Reading side-chain swaps in a minibinder for a phage ABA sandwich domain

The target is a phage ABA sandwich domain-containing protein from Novosphingobium, possibly just one domain of it: MSSTLHIVRKQADGTHEDISLEEWKQAVAGHEGLRLSDGDARQVNPLTHEIITMPNRGGDAEVWREDCQDWIRVFWWSPEGYVSFPAPDAREQEKALSLARSLALRLNAKIYDDAGAETD

The starting design is an 81-residue minibinder: QEIYVGSGKPFTLEISLPGGKLASIDFDFRTTPPAESRRRLREARAVVKEALRRADPDDVPLVRAYHFLIQALDDLLVEVR

Predicted complex (target, then binder):
Amino acid sequence: MSSTLHIVRKQADGTHEDISLEEWKQAVAGHEGLRLSDGDARQVNPLTHEIITMPNRGGDAEVWREDCQDWIRVFWWSPEGYVSFPAPDAREQEKALSLARSLALRLNAKIYDDAGAETD
Amino acid sequence: QEIYVGSGKPFTLEISLPGGKLASIDFDFRTTPPAESRRRLREARAVVKEALRRADPDDVPLVRAYHFLIQALDDLLVEVR
């Protein structure tokens, strides 16, 4: 079972084609309920209560969640030219997967699991 | 205390294992060879993935915290490559 999914664009010969930061920002801007995140990501380590901060390279994106009335960072753009997001469970990730499929279509990209297998 | 991913500062990651034990993995990218750093990062990632698999899926804050940790470790793997 994969924990992370990846939006990856490939050329006709199957080689990786980078999704640029600017392309990603434009794709995010075209979707309701999705926005670019401001500032670095912060999360509390559930074991130590220490705060873990990840730098935002300009491409972190968040999804509005009605259940917590908050924006939750879900999509993580990589300088290696792909986007990562958590693999869905039955409930928590349904909206994120729907957005990911729409984003992939706009970017002429597909979604792959941790093993590199294409998913629908 | 705050851990800033990508700063290069040493840190320790503690992760719950099945059965209630804690795993503790130390990182110091300034003194550890890149191959060993990648091995430790992959080990930590595997431990977090197993913790996520065993987590109560209704404990949404915990599930999100584990997904965040996985993303942080993946960011570090990109930097160490």

The site spans several target strands and their neighboring loops. The binder's N-terminal segment pairs with the backbone of target I51 and T53, and its first strand lies beside the target loop P46 to T48. Its second helix crosses a largely nonpolar patch around target I52, M54 and W76, which is bordered by charged residues.

All structures and effects here come from computation, not experiment. Each variant is made from and compared with the reference, the best design so far, which is initially the starting design.

What does Y4L + V78Y do, with one swap near each end of the binder?

Result: The variant is predicted to bind far worse. In the reference, binder Y4 hydrogen-bonds to target D40 and rests on T53, while binder V78 touches target E80. Leucine cannot make that hydrogen bond, and tyrosine may crowd position 78, but there is no reliable model of the new complex to test either idea.

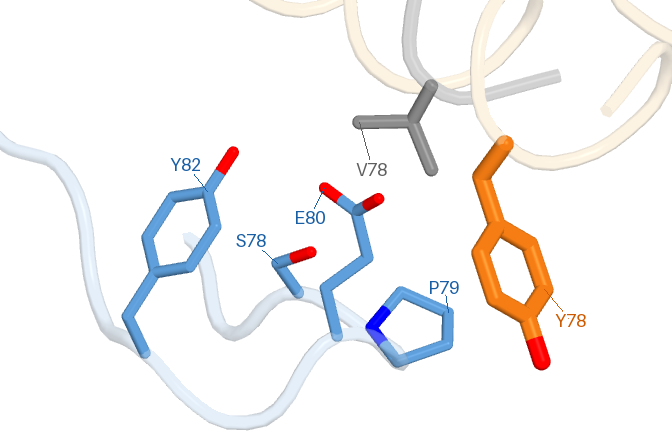
V78Y near target S78, P79, E80 and Y82, with the old side chain gray, the new one orange and target residues blue. In every panel, a dashed line is a polar contact in that particular model; a bond that most other predictions lack is treated as absent in the text.

How does E14V + H67F fare, changing the first strand and second helix?

Result: The pair is expected to reduce affinity. Binder E14 originally lies against target T48, and binder H67 against target P86. Both swaps remove polar groups, but the variant cannot be placed with confidence, so its contacts are unknown.

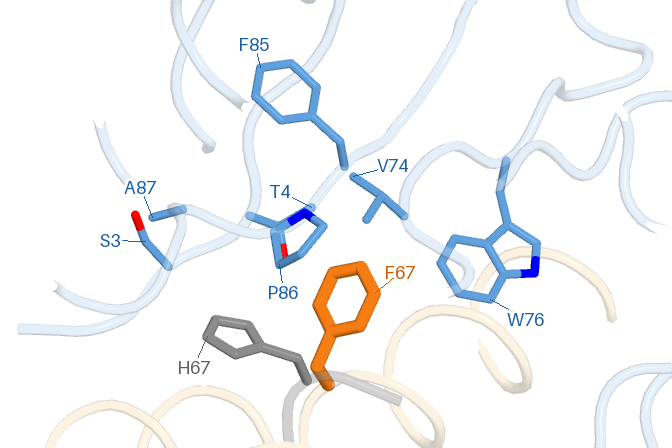
H67F among target residues including W76, F85, P86 and A87.

What happens with R64Y + F68H, both on the second helix?

Result: The predicted effect is strongly negative. Binder R64 touches target I72 and forms a salt bridge with E92, despite sitting near the like charge of target R65. Binder F68 nestles among target A41, R42, Q43, I52, M54 and W76. The new arrangement is uncertain, and either losing the salt bridge or putting a polar ring in that pocket could be costly.

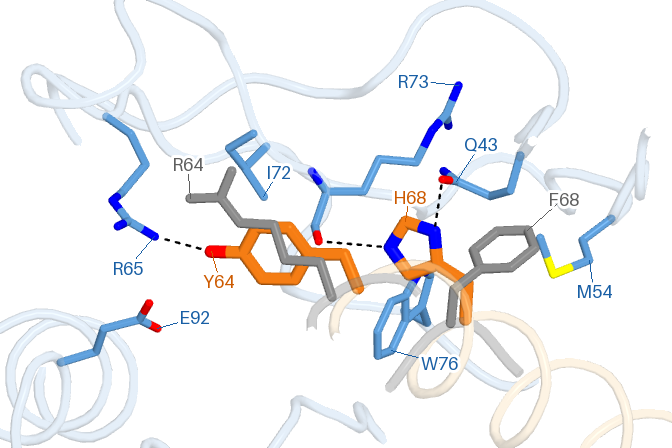
R64Y + F68H with target Q43, M54, R65, I72, W76 and E92.

Does L52Q, in the binder's first helix, make a difference?

Result: This swap alone is predicted to weaken binding greatly. Binder L52 only grazes target S3, and the variant yields no dependable complex, so contacts do not explain the loss. Perhaps the leucine supports the binder's own fold in a way polar glutamine cannot.

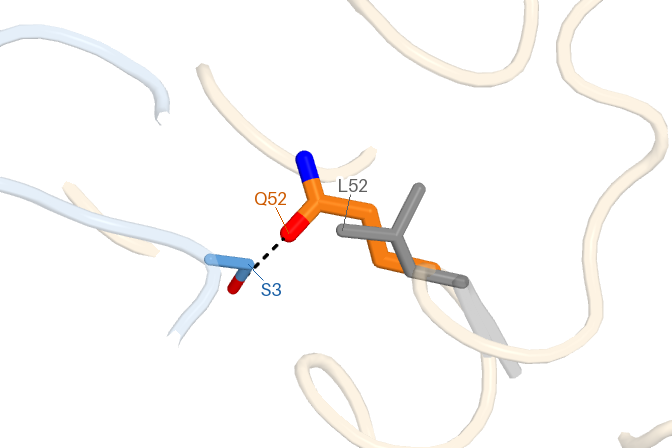
L52Q beside target S3.

What about L62Y + E79D, at opposite ends of the second helix?

Result: The pair is expected to enhance affinity, and this variant becomes the reference. Binder Y62 lies on target P46 as leucine did, and binder D79 keeps the salt bridge to target R57, while binder A72 loses contact with target M54. An aromatic face may suit proline better, or the shorter acid may hold its bridge more firmly; the two contributions cannot be separated.

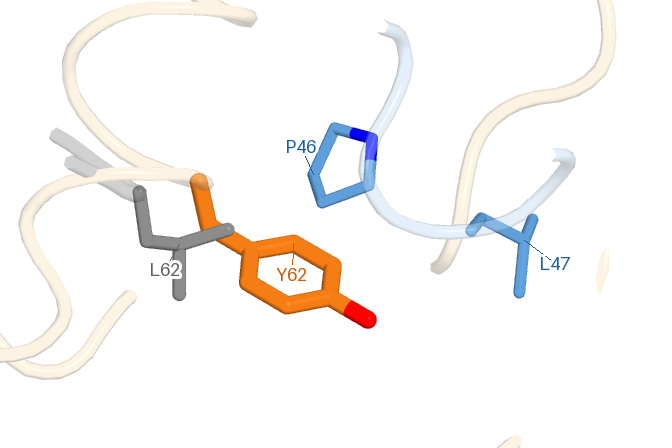
L62Y next to target P46 and L47.

How does the binder respond to H67M + R81H, in the second helix and at the C-terminus?

Result: It is predicted to bind worse. Binder M67 still meets target P86 and also reaches S2, but binder H81 gives up arginine's salt bridge to target E80. Elsewhere, binder E14 loses a backbone hydrogen bond to target N45. New contacts with target L47 apparently do not compensate.

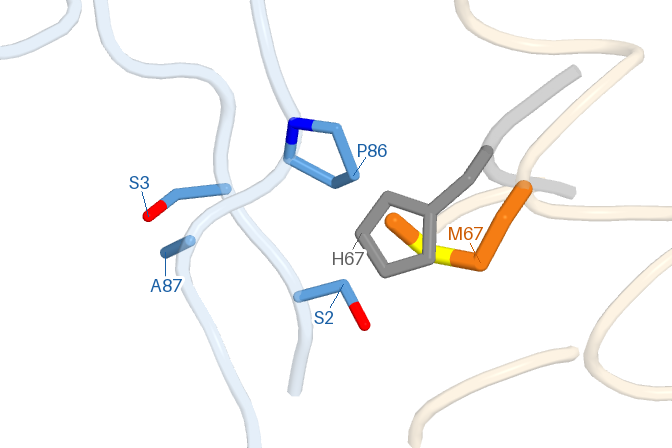
H67M with target S2, S3, P86 and A87.

What follows from R64E + F68W, a charge reversal and a larger ring?

Result: A large drop in affinity is expected. Glutamate at binder position 64 should in principle relieve repulsion from target R65, whereas tryptophan may be too bulky for the pocket that holds binder F68. Without a trustworthy model of the complex, both ideas remain conjecture.

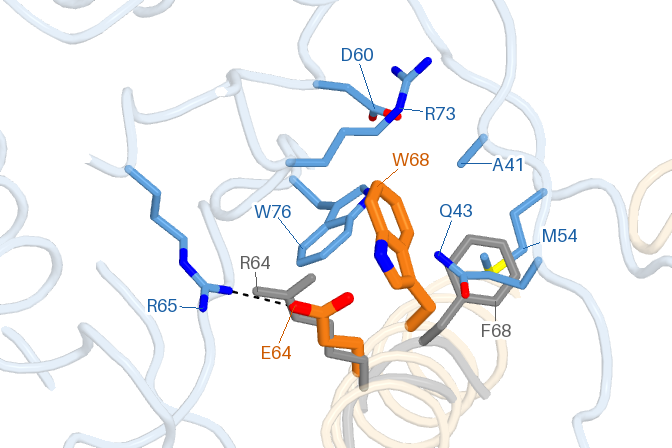
R64E + F68W amid target Q43, M54, D60, R65, R73 and W76.

And F68M + I70V, in the middle of the same helix?

Result: These swaps are expected to hurt badly, and the binder's placement is uncertain. Methionine is nonpolar but lacks the flat, rigid ring of binder F68. Binder I70 only brushes target S3 and T4, though shortening it could disturb the binder's internal packing.

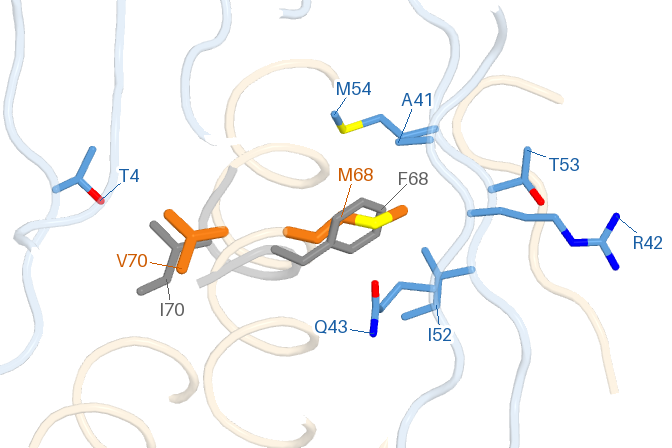
F68M + I70V with target T4, A41, Q43, I52 and M54.

What does S16P do in the binder's first strand?

Result: It is predicted to strengthen binding greatly and is carried into the new reference. Serine touches target L47, while proline lies against both N45 and L47. Binder L22 also gains contact with target T48, although binder R45 loses its salt bridge to target D114. The proline ring probably adds nonpolar surface and holds the backbone in a shape that suits this loop.

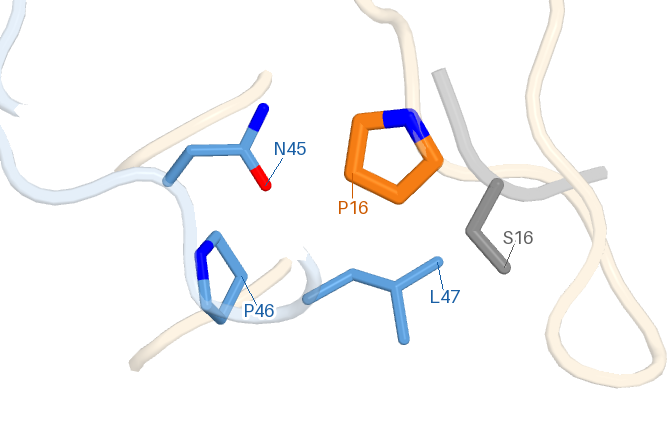
S16P alongside target N45, P46 and L47.

Where does K21R + D75A, in the second strand and second helix, leave the design?

Result: The predicted effect is negative. Binder position 21 hardly reaches target L47 with either side chain. Binder D75 contacts target M54 and R57, with a backbone hydrogen bond to the latter, whereas alanine touches target W76, which binder F68 no longer does. Removing an acid beside target R57 is a plausible cause.

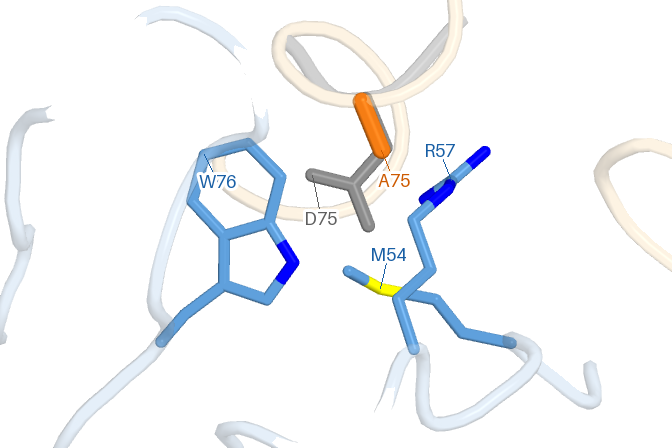
D75A with target M54, R57 and W76.

How does V5H + G6I play out in the N-terminal segment?

Result: Predicted affinity is about the same, so the reference stays. Binder V5 makes a backbone hydrogen bond with target T53, while histidine leans on target P55 instead. Binder position 6 has no lasting contact either way. Binder E2 gains backbone bonds to target I51 and T53 but loses its salt bridge to R42, so gains and losses may cancel.

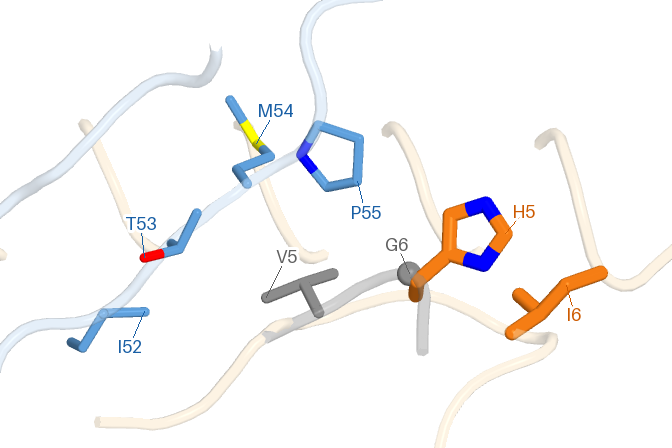
V5H + G6I along target I52, T53, M54 and P55.

What is the effect of V5P + E14N?

Result: The variant is predicted to bind better and takes over as the reference. Binder P5 trades the backbone bond to target T53 for nonpolar contact with I52 and M54. Binder N14 keeps the backbone bond to target N45 and exchanges contact with T48 for a hydrogen bond to E50. Better coverage of the nonpolar patch could help, as could replacing an acid near target E50 with a neutral donor.

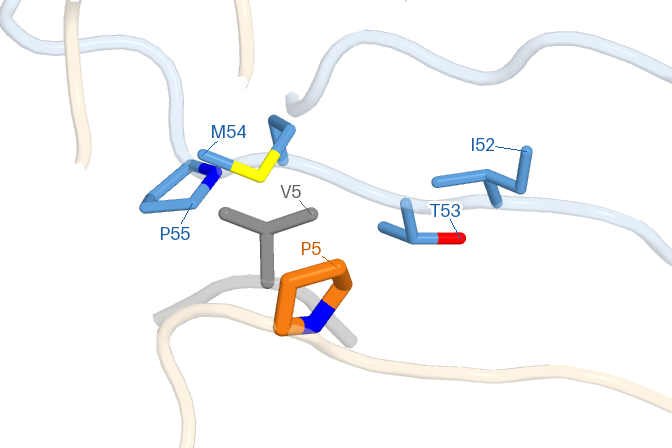
V5P beside target I52, T53, M54 and P55.

What comes of P57I + F68L, in the loop before the second helix and in the helix itself?

Result: The swaps are predicted to weaken binding. Binder L68 retains most of phenylalanine's neighbors but misses target W76, and binder P5 loses contact with target I52 and M54. Binder I57 loses proline's faint contact with target D89 and R91. An underfilled pocket is a likely cause, though a looser binder loop may contribute.

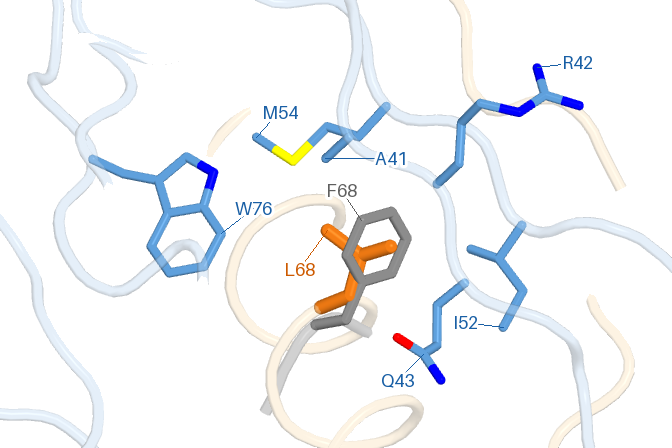
F68L among target A41, R42, Q43, I52, M54 and W76.

How does N14T + H67R compare with the reference?

Result: It is expected to reduce affinity sharply. Binder R67 keeps contact with target P86 and adds salt bridges to D89 and E92, plus a hydrogen bond to the A87 backbone. However, binder T14 lacks the bond to target E50, and binder P5 and R64 lose contact with target M54 and I72, respectively. Exposed salt bridges often repay little of the cost of shedding water, but the contacts do not fully explain so large a loss.

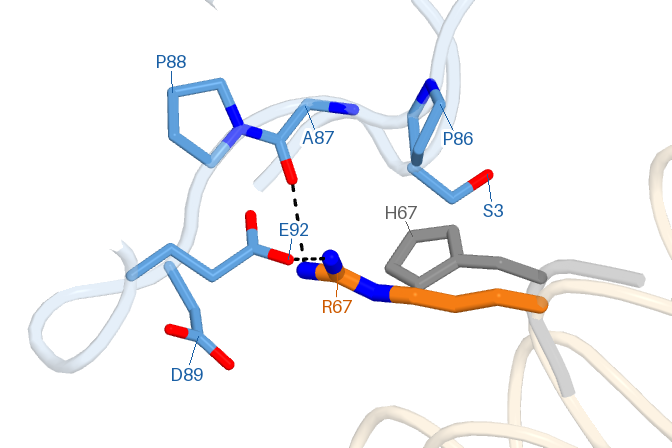
H67R near target P86, A87, D89 and E92.

What if the swaps are N14L + V63N?

Result: This combination is expected to hurt. Binder L14 keeps the backbone bond to target N45 and touches T48, but cannot hydrogen-bond to E50. Binder position 63 has no steady target contact in either form, though asparagine might destabilize the second helix.

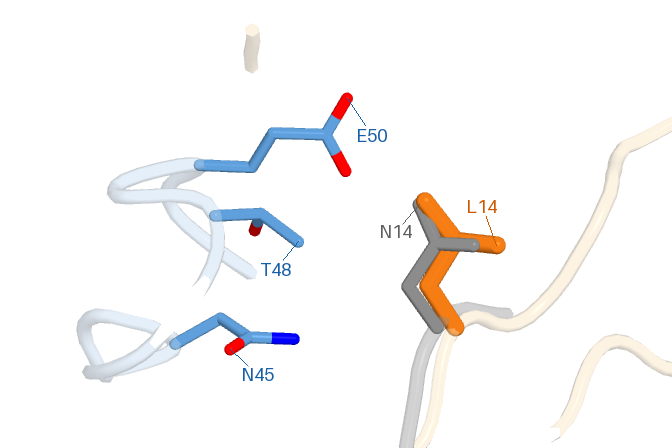
N14L with target N45, T48 and E50.

Does A65F + L76I, on the second helix, shift the balance?

Result: Predicted binding is essentially unchanged, and the reference is kept. Binder F65 adds target V44, N45 and I52 to alanine's contacts with Q43 and P46, while binder I76 meets target M54 as leucine did. Binder F68 loses contact with target R42, so the added surface may be offset by small displacements nearby.

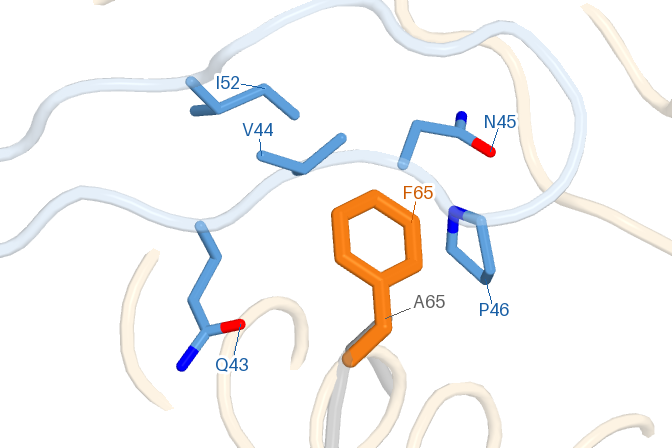
A65F beside target Q43, V44, N45, P46 and I52.

What does F68H do on its own?

Result: The variant is predicted to bind far worse. Binder H68 stays in the pocket and even hydrogen-bonds to the backbone of target I52, but it loses W76. Binder I3 and P5 also lose contact with target I52 and M54, respectively. This swap isolates position 68, and suggests that one hydrogen bond cannot pay for burying a smaller, polar ring there.

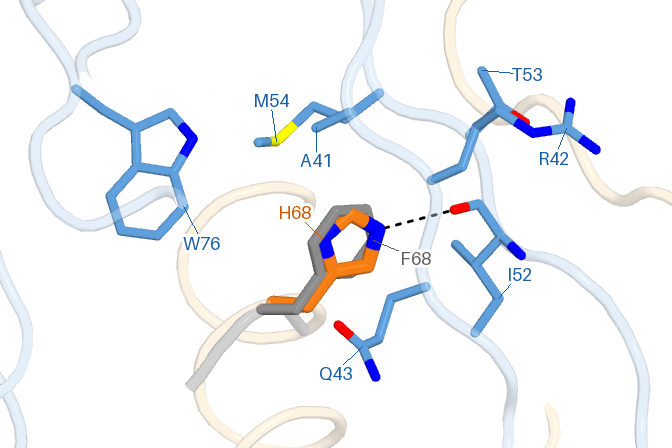
F68H among target A41, R42, Q43, I52, T53, M54 and W76.

The best design overall carries V5P + E14N + S16P + L62Y + E79D: QEIYPGSGKPFTLNIPLPGGKLASIDFDFRTTPPAESRRRLREARAVVKEALRRADPDDVPYVRAYHFLIQALDDLLVDVR

It is predicted to bind far better than the starting design, and its interface is modelled with confidence.

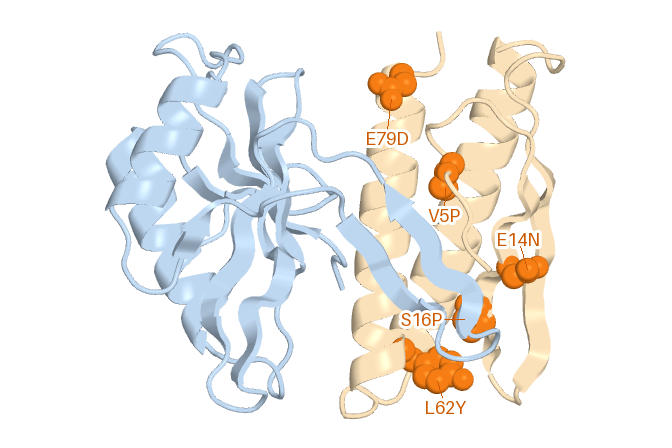
The whole final complex, with the target pale blue, the binder pale orange and side chains that differ from the start as orange spheres.

The predictions favor phenylalanine at binder position 68, filling the pocket lined by target I52, M54 and W76. Every variant that replaces it fares worse, although only histidine is tested alone. They also favor proline at position 16, against target N45 and L47, and leucine over glutamine at binder position 52, despite its minimal contact.

Along the target's strand edge, the favored binder pairs its Q1 and I3 backbone with target I51, and I3 also with T53. Paired swaps give less direct support for binder P5 over target I52 and M54, N14 bonding to target E50, and Y62 on target P46. At the rim, the best design keeps acids at positions 75 and 79 beside target R57 and histidine at 67 on target P86, with binder E2, K49 and D58 bridging to target R42, D114 and R91.

The predictions argue against polarity or a change of size at binder position 68, and for caution in removing the partners of target E50 and R57. Extra contacts alone are a poor guide, since the variants with a larger side chain at 65 or new salt bridges from 67 bring no expected gain in affinity.